The target is a DUF1330 domain-containing protein from Burkholderiaceae: MSAYVVAEVEVKDRAAYESYLPIAAEALKIYGGKFIARGGVAEALEGEPAKPRVVIIEFASAEQARRWHSSPEYAPGLKMRQAAADARLLLVDGL

The starting binder is an antibody Fv: VH: QVKLVQSGAEVKKPGASVKVSCKASGYTFTLFNIAWVRQAPGQGLEWIGEIDPEDLETNYAQKFQGRATMTADTSTSTVYMELSSLRSEDTAVYYCARATSLDGVMTVWGQGTTVTVSS VL: DIQMTQSPSSLSASVGDRVTITCQASQDLIYALNWYQQKPGKAPKLLIYYASSLYSGVPSRFSGSGSGTDYTFTISSLQPEDIATYYCQQDYTKSLTFGGGTKVEIK

Predicted starting complex, target first:
């Protein structure tokens, strides 16, 4: 059963954020993350606006998504992203 | 050091094509998009399109659809932009710029390539 | 495509003056608007992204604000090295567009 990480991102330090991207990409590759939405502005149809950019990443399972997020491969990237951007990451079970 | 280095100036006749190169260094080539922006003499900036070197997908401004062709060679970390059926109004400086697939913010720019179209 | 109307097309100000440039979009950009500086004979250089975020290494006298269709770029105290043309650029859609530019001169 697929699972999805929905990330809302507001970049605060652009140069630092761009340095983070290779680390993020490598960790996603190791844990089988696949982008199904990347880039573009998220429009709020109702409620509080999302952060400016939304990324949706598909994983084979919620367990695999959790393994990615807590992984040693992603850990340096997580730290860099948190320093460079304000983000909210949600894990959502698929059908 | 992230760097984009472009090919040299070109002089072309109307009806010809031109192919400008942009060689990237200092980062993982396939992880960022390359955009192309031109500027005619005394005029503003005009976005032509972009290429994702990972999957070679391209996105062109409507004005350039059918005339512009972007390609990438991952073995040399080089992007090419070819513009066909040249006219005098295509005389411009052509820039490449690095962007993310997250958004269209262009943080690193090449030095520009002057293309002159004259009879 | 999203039309970007930038004004004024040129301005002249004294060192130390506050300079304001506006950019109007044909639709709501939801802050997806960036500002670039271009000096003669040089490639553009990013100053502001996401309407108000200052790019690394850019002096704090540069700022951006606005929302919806209306965005503003400000130089709080004009310096001689700020002589340049300034461009807004939207990235709300994947078909990017620039404003027409504002040439800033020192009188």
């Amino acid at each position: 059963m697929s699972a999805y990480v929905v990330a809302e991102v507001e970049v605060k330090d652009r140069a630092a954020y761009e340095s983070y991207l290779p680390i993020a990409a490598e960790a996603l590759k190791i844990y089988g993350g696949k982008f199904i939405a990347r880039g573009g502005v998220a429009e709020a149809l109702e409620g509080e606006p999302a952060k400016p950019r939304v990324v949706i990443i598909e994983f084979a399972s919620a367990e695999q998504a959790r393994r990615w997020h807590s992984s040693p491969e992603y850990a340096p990237g997580l730290k860099m992203r948190q320093a460079a951007a304000d983000a909210r990451l949600l894990l959502v079970d698929g059908l | 050091q992230v760097k984009l280095v472009q090919s040299g100036a070109e002089v072309k006749k109307p009806g010809a094509s031109v192919k400008v190169s942009c060689k990237a260094s200092g980062y993982t080539f396939t992880l960022f998009n390359i955009a192309w922006v031109r500027q005619a003499p005394g005029q503003g900036l005009e976005w032509i399109g972009e290429i994702d070197p990972e999957d070679l997908e391209t996105n062109y401004a409507q004005k350039f659809q059918g005339r512009a062709t972007m390609t990438a060679d991952t073995s040399t970390s080089t992007v090419y932009m070819e513009l066909s059926s040249l006219r005098s109004e295509d005389t411009a400086v052509y820039y490449c710029a690095r962007a993310t697939s997250l958004d269209g913010v262009m943080t690193v720019w090449g030095q520009g390539t002057t293309v002159t179209v004259s009879s | 495509d999203i039309q970007m109307t930038q004004s004024p097309s040129s301005l002249s100000a004294s060192v130390g003056d506050r300079v304001t440039i506006t950019c109007q979009a044909s639709q709501d950009l939801i802050y997806a608007l960036n500002w670039y500086q271009q000096k003669p004979g040089k490639a553009p250089k990013l100053l502001i992204y996401y309407a108000s975020s200052l790019y690394s290494g850019v002096p704090s006298r540069f700022s951006g604000s606005g929302s919806g269709t209306d965005y503003t770029f400000t130089i709080s105290s004009l310096q001689p090295e700020d002589i340049a043309t300034y461009y807004c650029q939207q990235d709300y859609t994947k078909s990017l567009t620039f404003g027409g530019g504002t040439k800033v001169e020192i009188k």

The site spans a helical stretch from Arg14 to Ala25, strand residues including Glu10, Val11 and Arg53, and loops around Arg38 to Ala42 and Pro49 to Pro52. Numbering runs sequentially along each chain and follows no antibody scheme. All structures and outcomes here are computed predictions, not measurements of binding.

## Round 1: D103Q and A32L

Heavy-chain D103Q replaces an aspartate that forms a salt bridge with target Arg14 and rests against Arg53. Light-chain A32L enlarges an alanine that grazes target Val41 and Arg53. The result is a large predicted loss, with no reliable placement of the antibody. Lost charge pairing or crowding by the leucine could each be responsible.

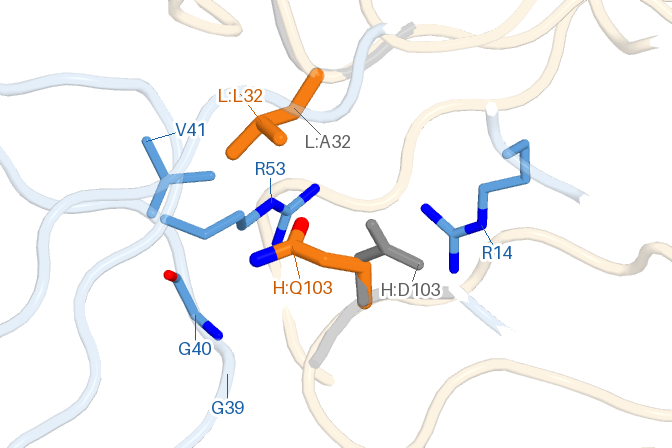
Heavy-chain D103Q and light-chain A32L are overlaid on the earlier pose near target Arg14, Val41 and Arg53, with old side chains gray, new ones orange and target residues blue. These views use one predicted model apiece and draw its polar contacts as dashes; the text counts only contacts that most of the models share.

## Round 2: D103F and S56T

Heavy-chain D103F changes the same partner of target Arg14, while light-chain S56T alters a serine hydrogen-bonded to target Asp13. Again the predicted loss is large and the pose uncertain. Since serine to threonine is conservative, the likelier cause is trading an acid for an aromatic ring beside the target's arginines.

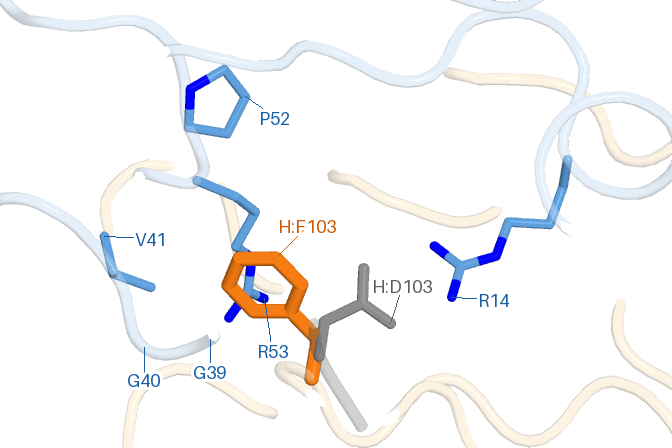
Heavy-chain D103F is overlaid on the earlier pose beside target Arg14 and Arg53.

## Round 3: D52E, L102S and S56R

Heavy-chain D52E lengthens a residue that skims target Arg38, and heavy-chain L102S removes a leucine lying against target Tyr17 and Arg53. Light-chain S56R replaces the partner of target Asp13. Predicted binding is essentially unchanged, so the starting design stays.

Heavy-chain Glu52 finds no lasting contact and Ser102 meets target Gly39, while light-chain Arg56 forms a salt bridge with target Asp13 and touches Ala15. The new charge pair may offset the lost leucine packing.

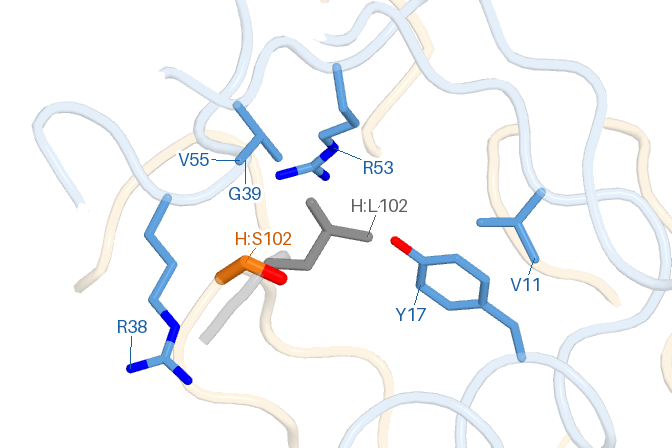
Heavy-chain L102S is shown among target Tyr17, Gly39 and Arg53.

## Round 4: S53Y

Light-chain S53Y, in CDR-L2, replaces a serine that only just reaches target Val11. This single mutation brings a large predicted gain and is carried forward.

The tyrosine hydrogen-bonds to target Glu10 and lies against Glu10 and Lys12. Its ring probably spans a gap that serine cannot, covering surface while delivering a hydroxyl to the acid. Elsewhere, light-chain Lys94 gains a hydrogen bond to the backbone of target Arg38, and light-chain Ser56 loses its bond to target Asp13.

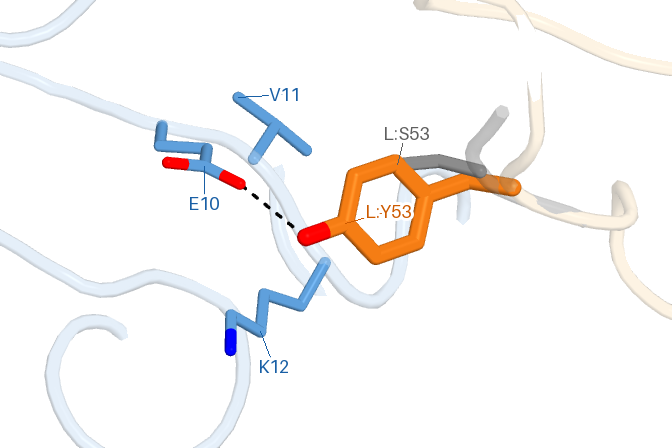
Light-chain S53Y appears beside target Glu10, Val11 and Lys12.

## Round 5: T28I, S101K and I30R

Heavy-chain T28I and light-chain I30R change residues with no persistent target contact. Heavy-chain S101K replaces a CDR-H3 serine that hydrogen-bonds to target Arg38 and, backbone to backbone, Gly39. Together they give a predicted gain, and all three join the best design so far.

Light-chain Arg30 reaches from CDR-L1 to hydrogen-bond with the backbone of target Ala42 and Ala50 and rest on Pro49. Arginine suits exposed loop carbonyls, making it a plausible, though unisolated, source of the gain. Heavy-chain Ile28 merely brushes target Pro22, and heavy-chain Lys101 sits against target Arg38 despite their like charges.

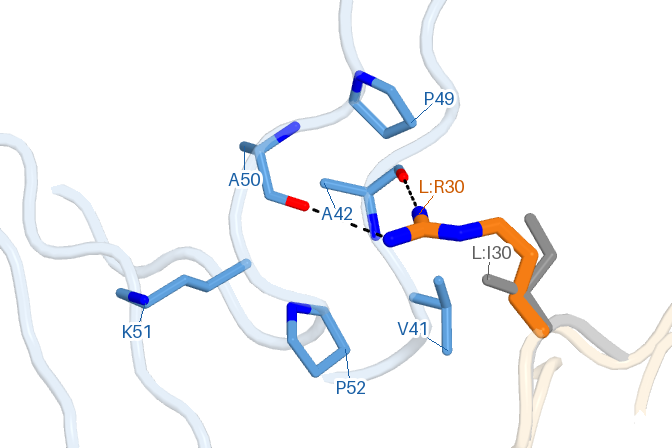
Light-chain I30R is shown with target Ala42, Pro49 and Ala50.

## Round 6: R98T, Y50N and Y53W

Heavy-chain R98T replaces the salt-bridge partner of target Glu18. Light-chain Y50N changes a ring lying on target Glu10 and Pro52, and light-chain Y53W changes the tyrosine bonded to Glu10. A predicted loss follows.

Heavy-chain Thr98 has no stable contact, light-chain Asn50 hardly reaches target Glu10, and light-chain Trp53 keeps only target Lys12. Looser engagement of both target glutamates is a reasonable explanation.

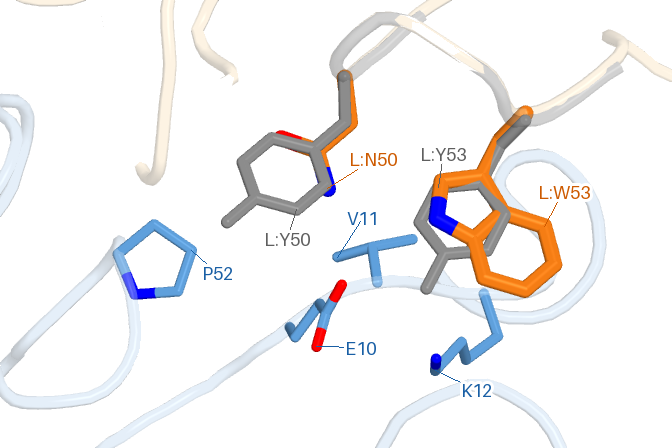
Light-chain Y53W and Y50N appear near target Glu10, Lys12 and Pro52.

## Round 7: L102T and R30Q

Heavy-chain L102T shortens a leucine nestled against target Val9, Tyr17 and Arg53. Light-chain R30Q replaces the arginine bonded to target Ala42 and Ala50. Against the best design so far, this is a predicted loss.

The threonine contacts target Arg38 instead, and the glutamine only grazes Ala42. Because round 3 gives up the leucine without a net penalty, the missing arginine bonds may matter more, although neither round separates the effects.

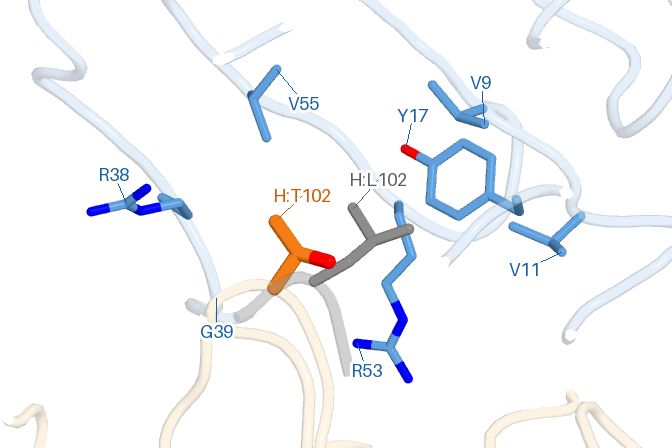
Heavy-chain L102T is shown among target Val9, Tyr17, Arg38 and Arg53.

## Round 8: S95R

Light-chain S95R changes a CDR-L3 serine that has no regular contact with the target. The prediction stays level, and the mutation is not kept. Arginine finds no partner either, suggesting that extra positive charge does little at this position.

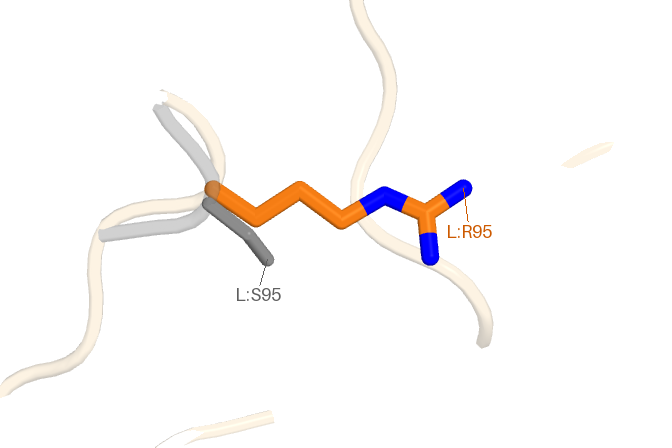
Light-chain S95R is shown with no target residue near enough to draw.

## Round 9: I28S, T107P and Y49I

Heavy-chain I28S changes a residue that brushes target Pro22, and heavy-chain T107P replaces a threonine that touches target Arg14 and hydrogen-bonds to Glu18. Light-chain Y49I replaces a framework tyrosine that rests on target Val11 and Arg14 and bonds to the backbone from Lys12 to Arg14. The combination produces a large predicted loss.

Light-chain Ile49 keeps the packing without the hydrogen bonds. Heavy-chain Ser28 makes no lasting contact, and Pro107 scarcely meets target Glu18. Lost polar contacts probably contribute, and proline may also distort CDR-H3.

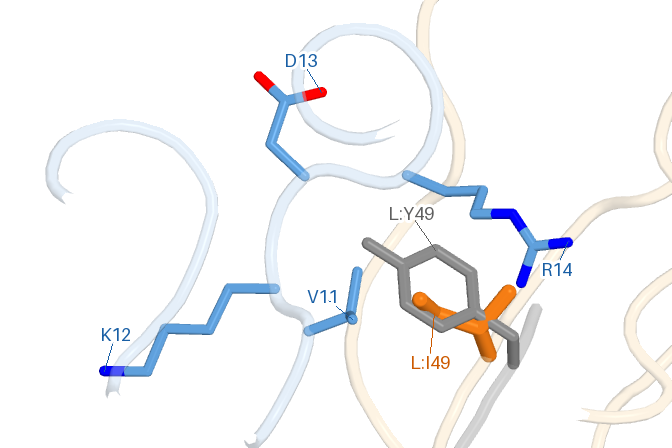
Light-chain Y49I appears alongside target Val11, Lys12, Asp13 and Arg14.

## Round 10: Y50L and Y55L

Light-chain Y50L and Y55L replace CDR-L2 tyrosines, the first lying on target Glu10 and Pro52 and the second on Arg14 and Ala15. The predicted loss is large.

The leucines retain only target Pro52 and Arg14, respectively, and light-chain Tyr92 and Lys94 lose hydrogen bonds to the target backbone. Hydrophobicity alone seems a poor substitute for a broad, flat ring at one or both positions.

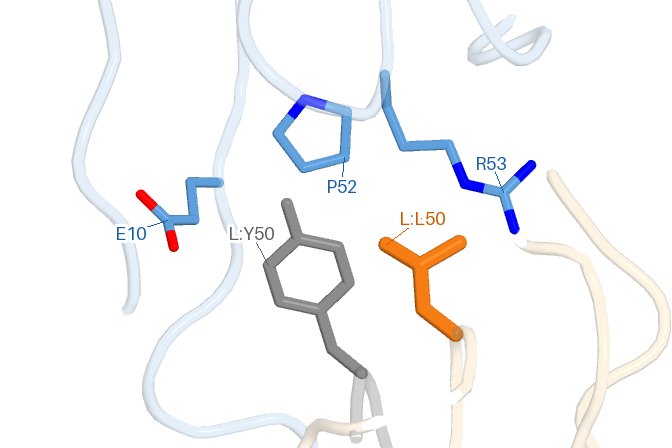
Light-chain Y50L is shown with target Glu10, Pro52 and Arg53.

## Round 11: T100E, Y50I and Y92F

Heavy-chain T100E replaces a threonine set against target Glu18 and Leu21. Light-chain Y50I removes the ring on target Glu10 and Pro52, and light-chain Y92F alters a residue that touches target Val41 and bonds to its backbone. A large predicted loss results, with no dependable pose from which to read contacts. Repulsion between the new glutamate and target Glu18 is one possible cause, and losing light-chain Tyr50 is another.

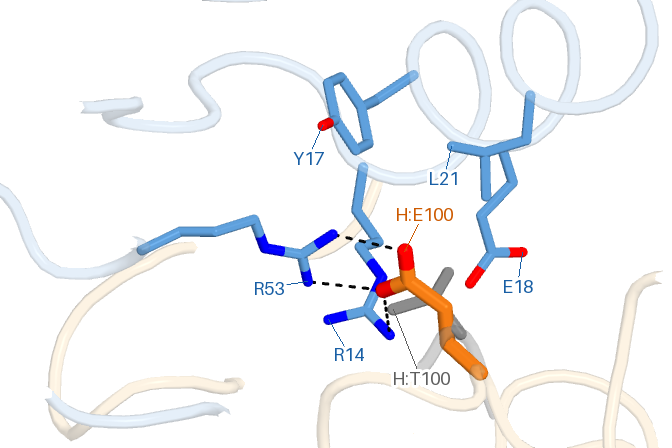
Heavy-chain T100E appears near target Arg14, Glu18 and Leu21.

## Round 12: F32L, D103Q and Y53R

Heavy-chain F32L replaces a ring resting on target Glu18 and Leu21. Heavy-chain D103Q removes the acid paired with target Arg14, and light-chain Y53R replaces the tyrosine bonded to target Glu10. This too is a large predicted loss, and the pose is unresolved. Every variant lacking heavy-chain Asp103 behaves this way, which points to its salt bridge, though it is never mutated alone.

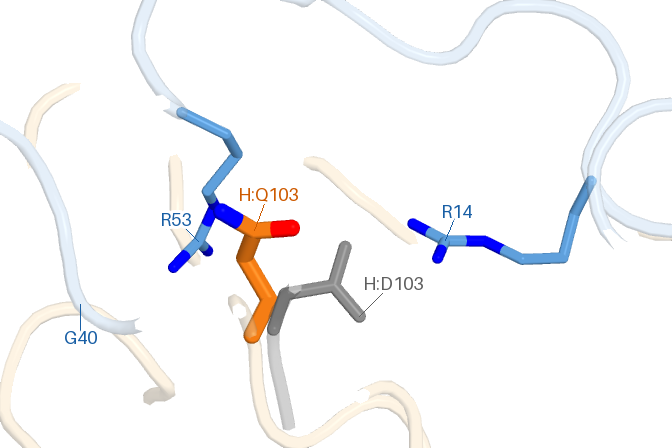
Heavy-chain D103Q is overlaid on the earlier pose near target Arg14, Gly40 and Arg53.

## Round 13: F32Y, R30K and D91A

Heavy-chain F32Y adds a hydroxyl to the ring on target Glu18 and Leu21. Light-chain R30K replaces the arginine bonded to target Ala42 and Ala50, and light-chain D91A removes an acid salt-bridged to target Arg53. The variant shows a large predicted loss.

Heavy-chain Tyr32 keeps its packing and adds a bond to the backbone of target Glu18. However, light-chain Lys30 shifts to target Val41 and Glu43 without the backbone bonds, and light-chain Ala91 loses contact. These light-chain changes probably outweigh the added bond.

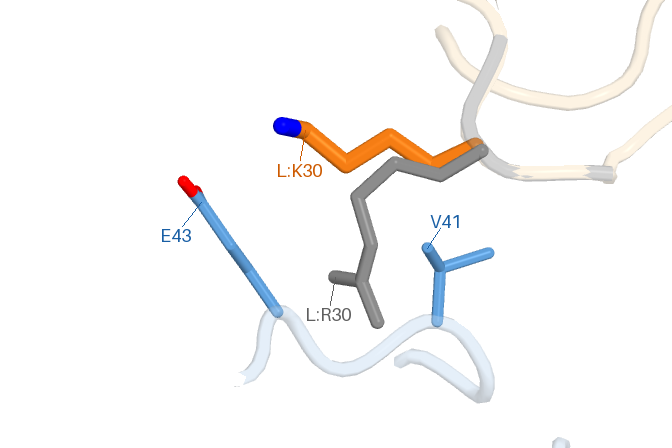
Light-chain R30K is shown near target Val41 and Glu43, with the old binder overlaid on the new pose.

## Round 14: Y31R and Y49N

Light-chain Y31R changes a CDR-L1 residue with no stable target contact. Light-chain Y49N replaces the tyrosine that lies on target Val11 and Arg14 and bonds to the nearby backbone. The pair yields a predicted gain and is carried forward.

The new arginine also lacks a steady partner, while the asparagine hydrogen-bonds to target Arg14 and gives up the tyrosine's other interactions. These contacts do not explain the gain, and neither mutation can be credited alone.

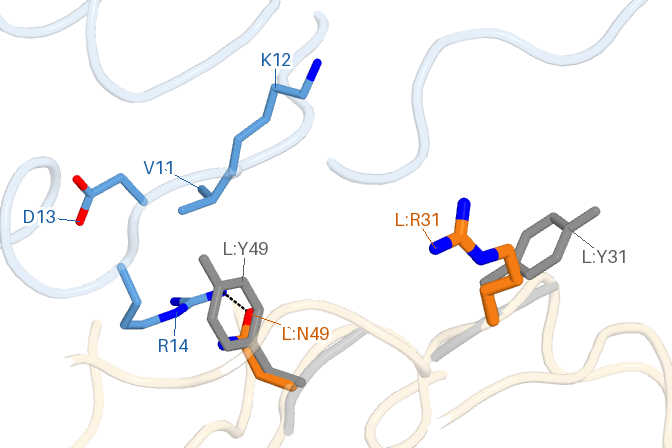
Light-chain Y49N and Y31R are shown with target Val11 through Arg14.

## Round 15: K101S and Y53S

Heavy-chain K101S reverts the lysine beside target Arg38. Light-chain Y53S reverts the tyrosine that bonds to target Glu10 and now rests on Val11 and Lys12. The outcome is a predicted loss.

Heavy-chain Ser101 regains its hydrogen bond to target Arg38, but light-chain Ser53 only skims target Val11 and Lys12, and light-chain Asn49 loses its bond to target Arg14. Given round 4, removing the tyrosine is the likelier cause.

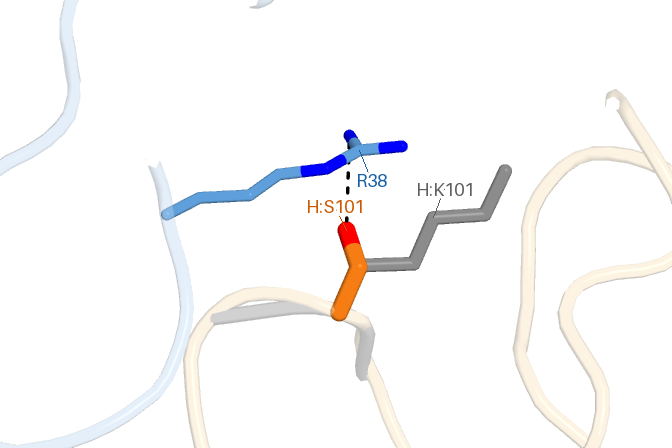
Heavy-chain K101S appears beside target Arg38.

## The resulting design

The best design overall comes from round 14: VH: QVKLVQSGAEVKKPGASVKVSCKASGYIFTLFNIAWVRQAPGQGLEWIGEIDPEDLETNYAQKFQGRATMTADTSTSTVYMELSSLRSEDTAVYYCARATKLDGVMTVWGQGTTVTVSS VL: DIQMTQSPSSLSASVGDRVTITCQASQDLRRALNWYQQKPGKAPKLLINYASYLYSGVPSRFSGSGSGTDYTFTISSLQPEDIATYYCQQDYTKSLTFGGGTKVEIK

It carries heavy-chain T28I and S101K with light-chain I30R, Y31R, Y49N and S53Y. Its interface is confidently modelled, and its predicted gain over the start is large.

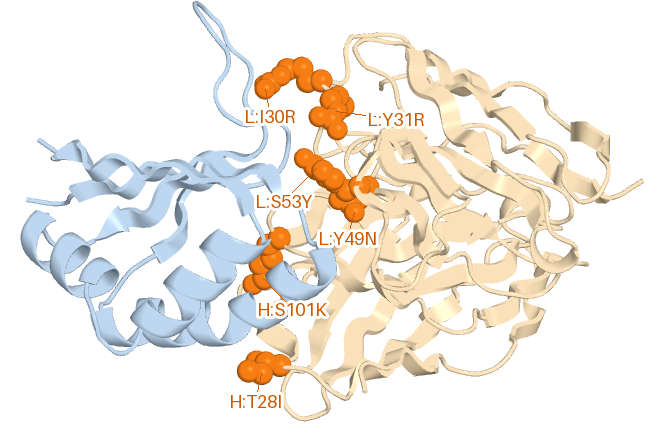
The final complex shows the target in pale blue, the binder in pale orange and side chains that differ from the start as orange spheres.

The predictions favor matching the target's charges: acids at heavy-chain 103 and light-chain 91 for target Arg14 and Arg53, and heavy-chain Arg98, supported by Thr107, for target Glu18. They also favor tyrosines at light-chain 50, 53 and 55, across the target surface from Glu10 to Ala15, and an arginine at light-chain 30 that reaches the loop backbone. Only light-chain Tyr53 has its predicted benefit isolated by a single mutation.

Designs fare worse in the predictions when they neutralize those acids, swap those tyrosines for aliphatic side chains, or place glutamate at heavy-chain 100 or proline at heavy-chain 107, though each change comes with others. Light-chain 49 can accept a small polar residue despite the tyrosine's extensive contacts, while arginine at light-chain 95, out of the target's reach, offers no predicted advantage.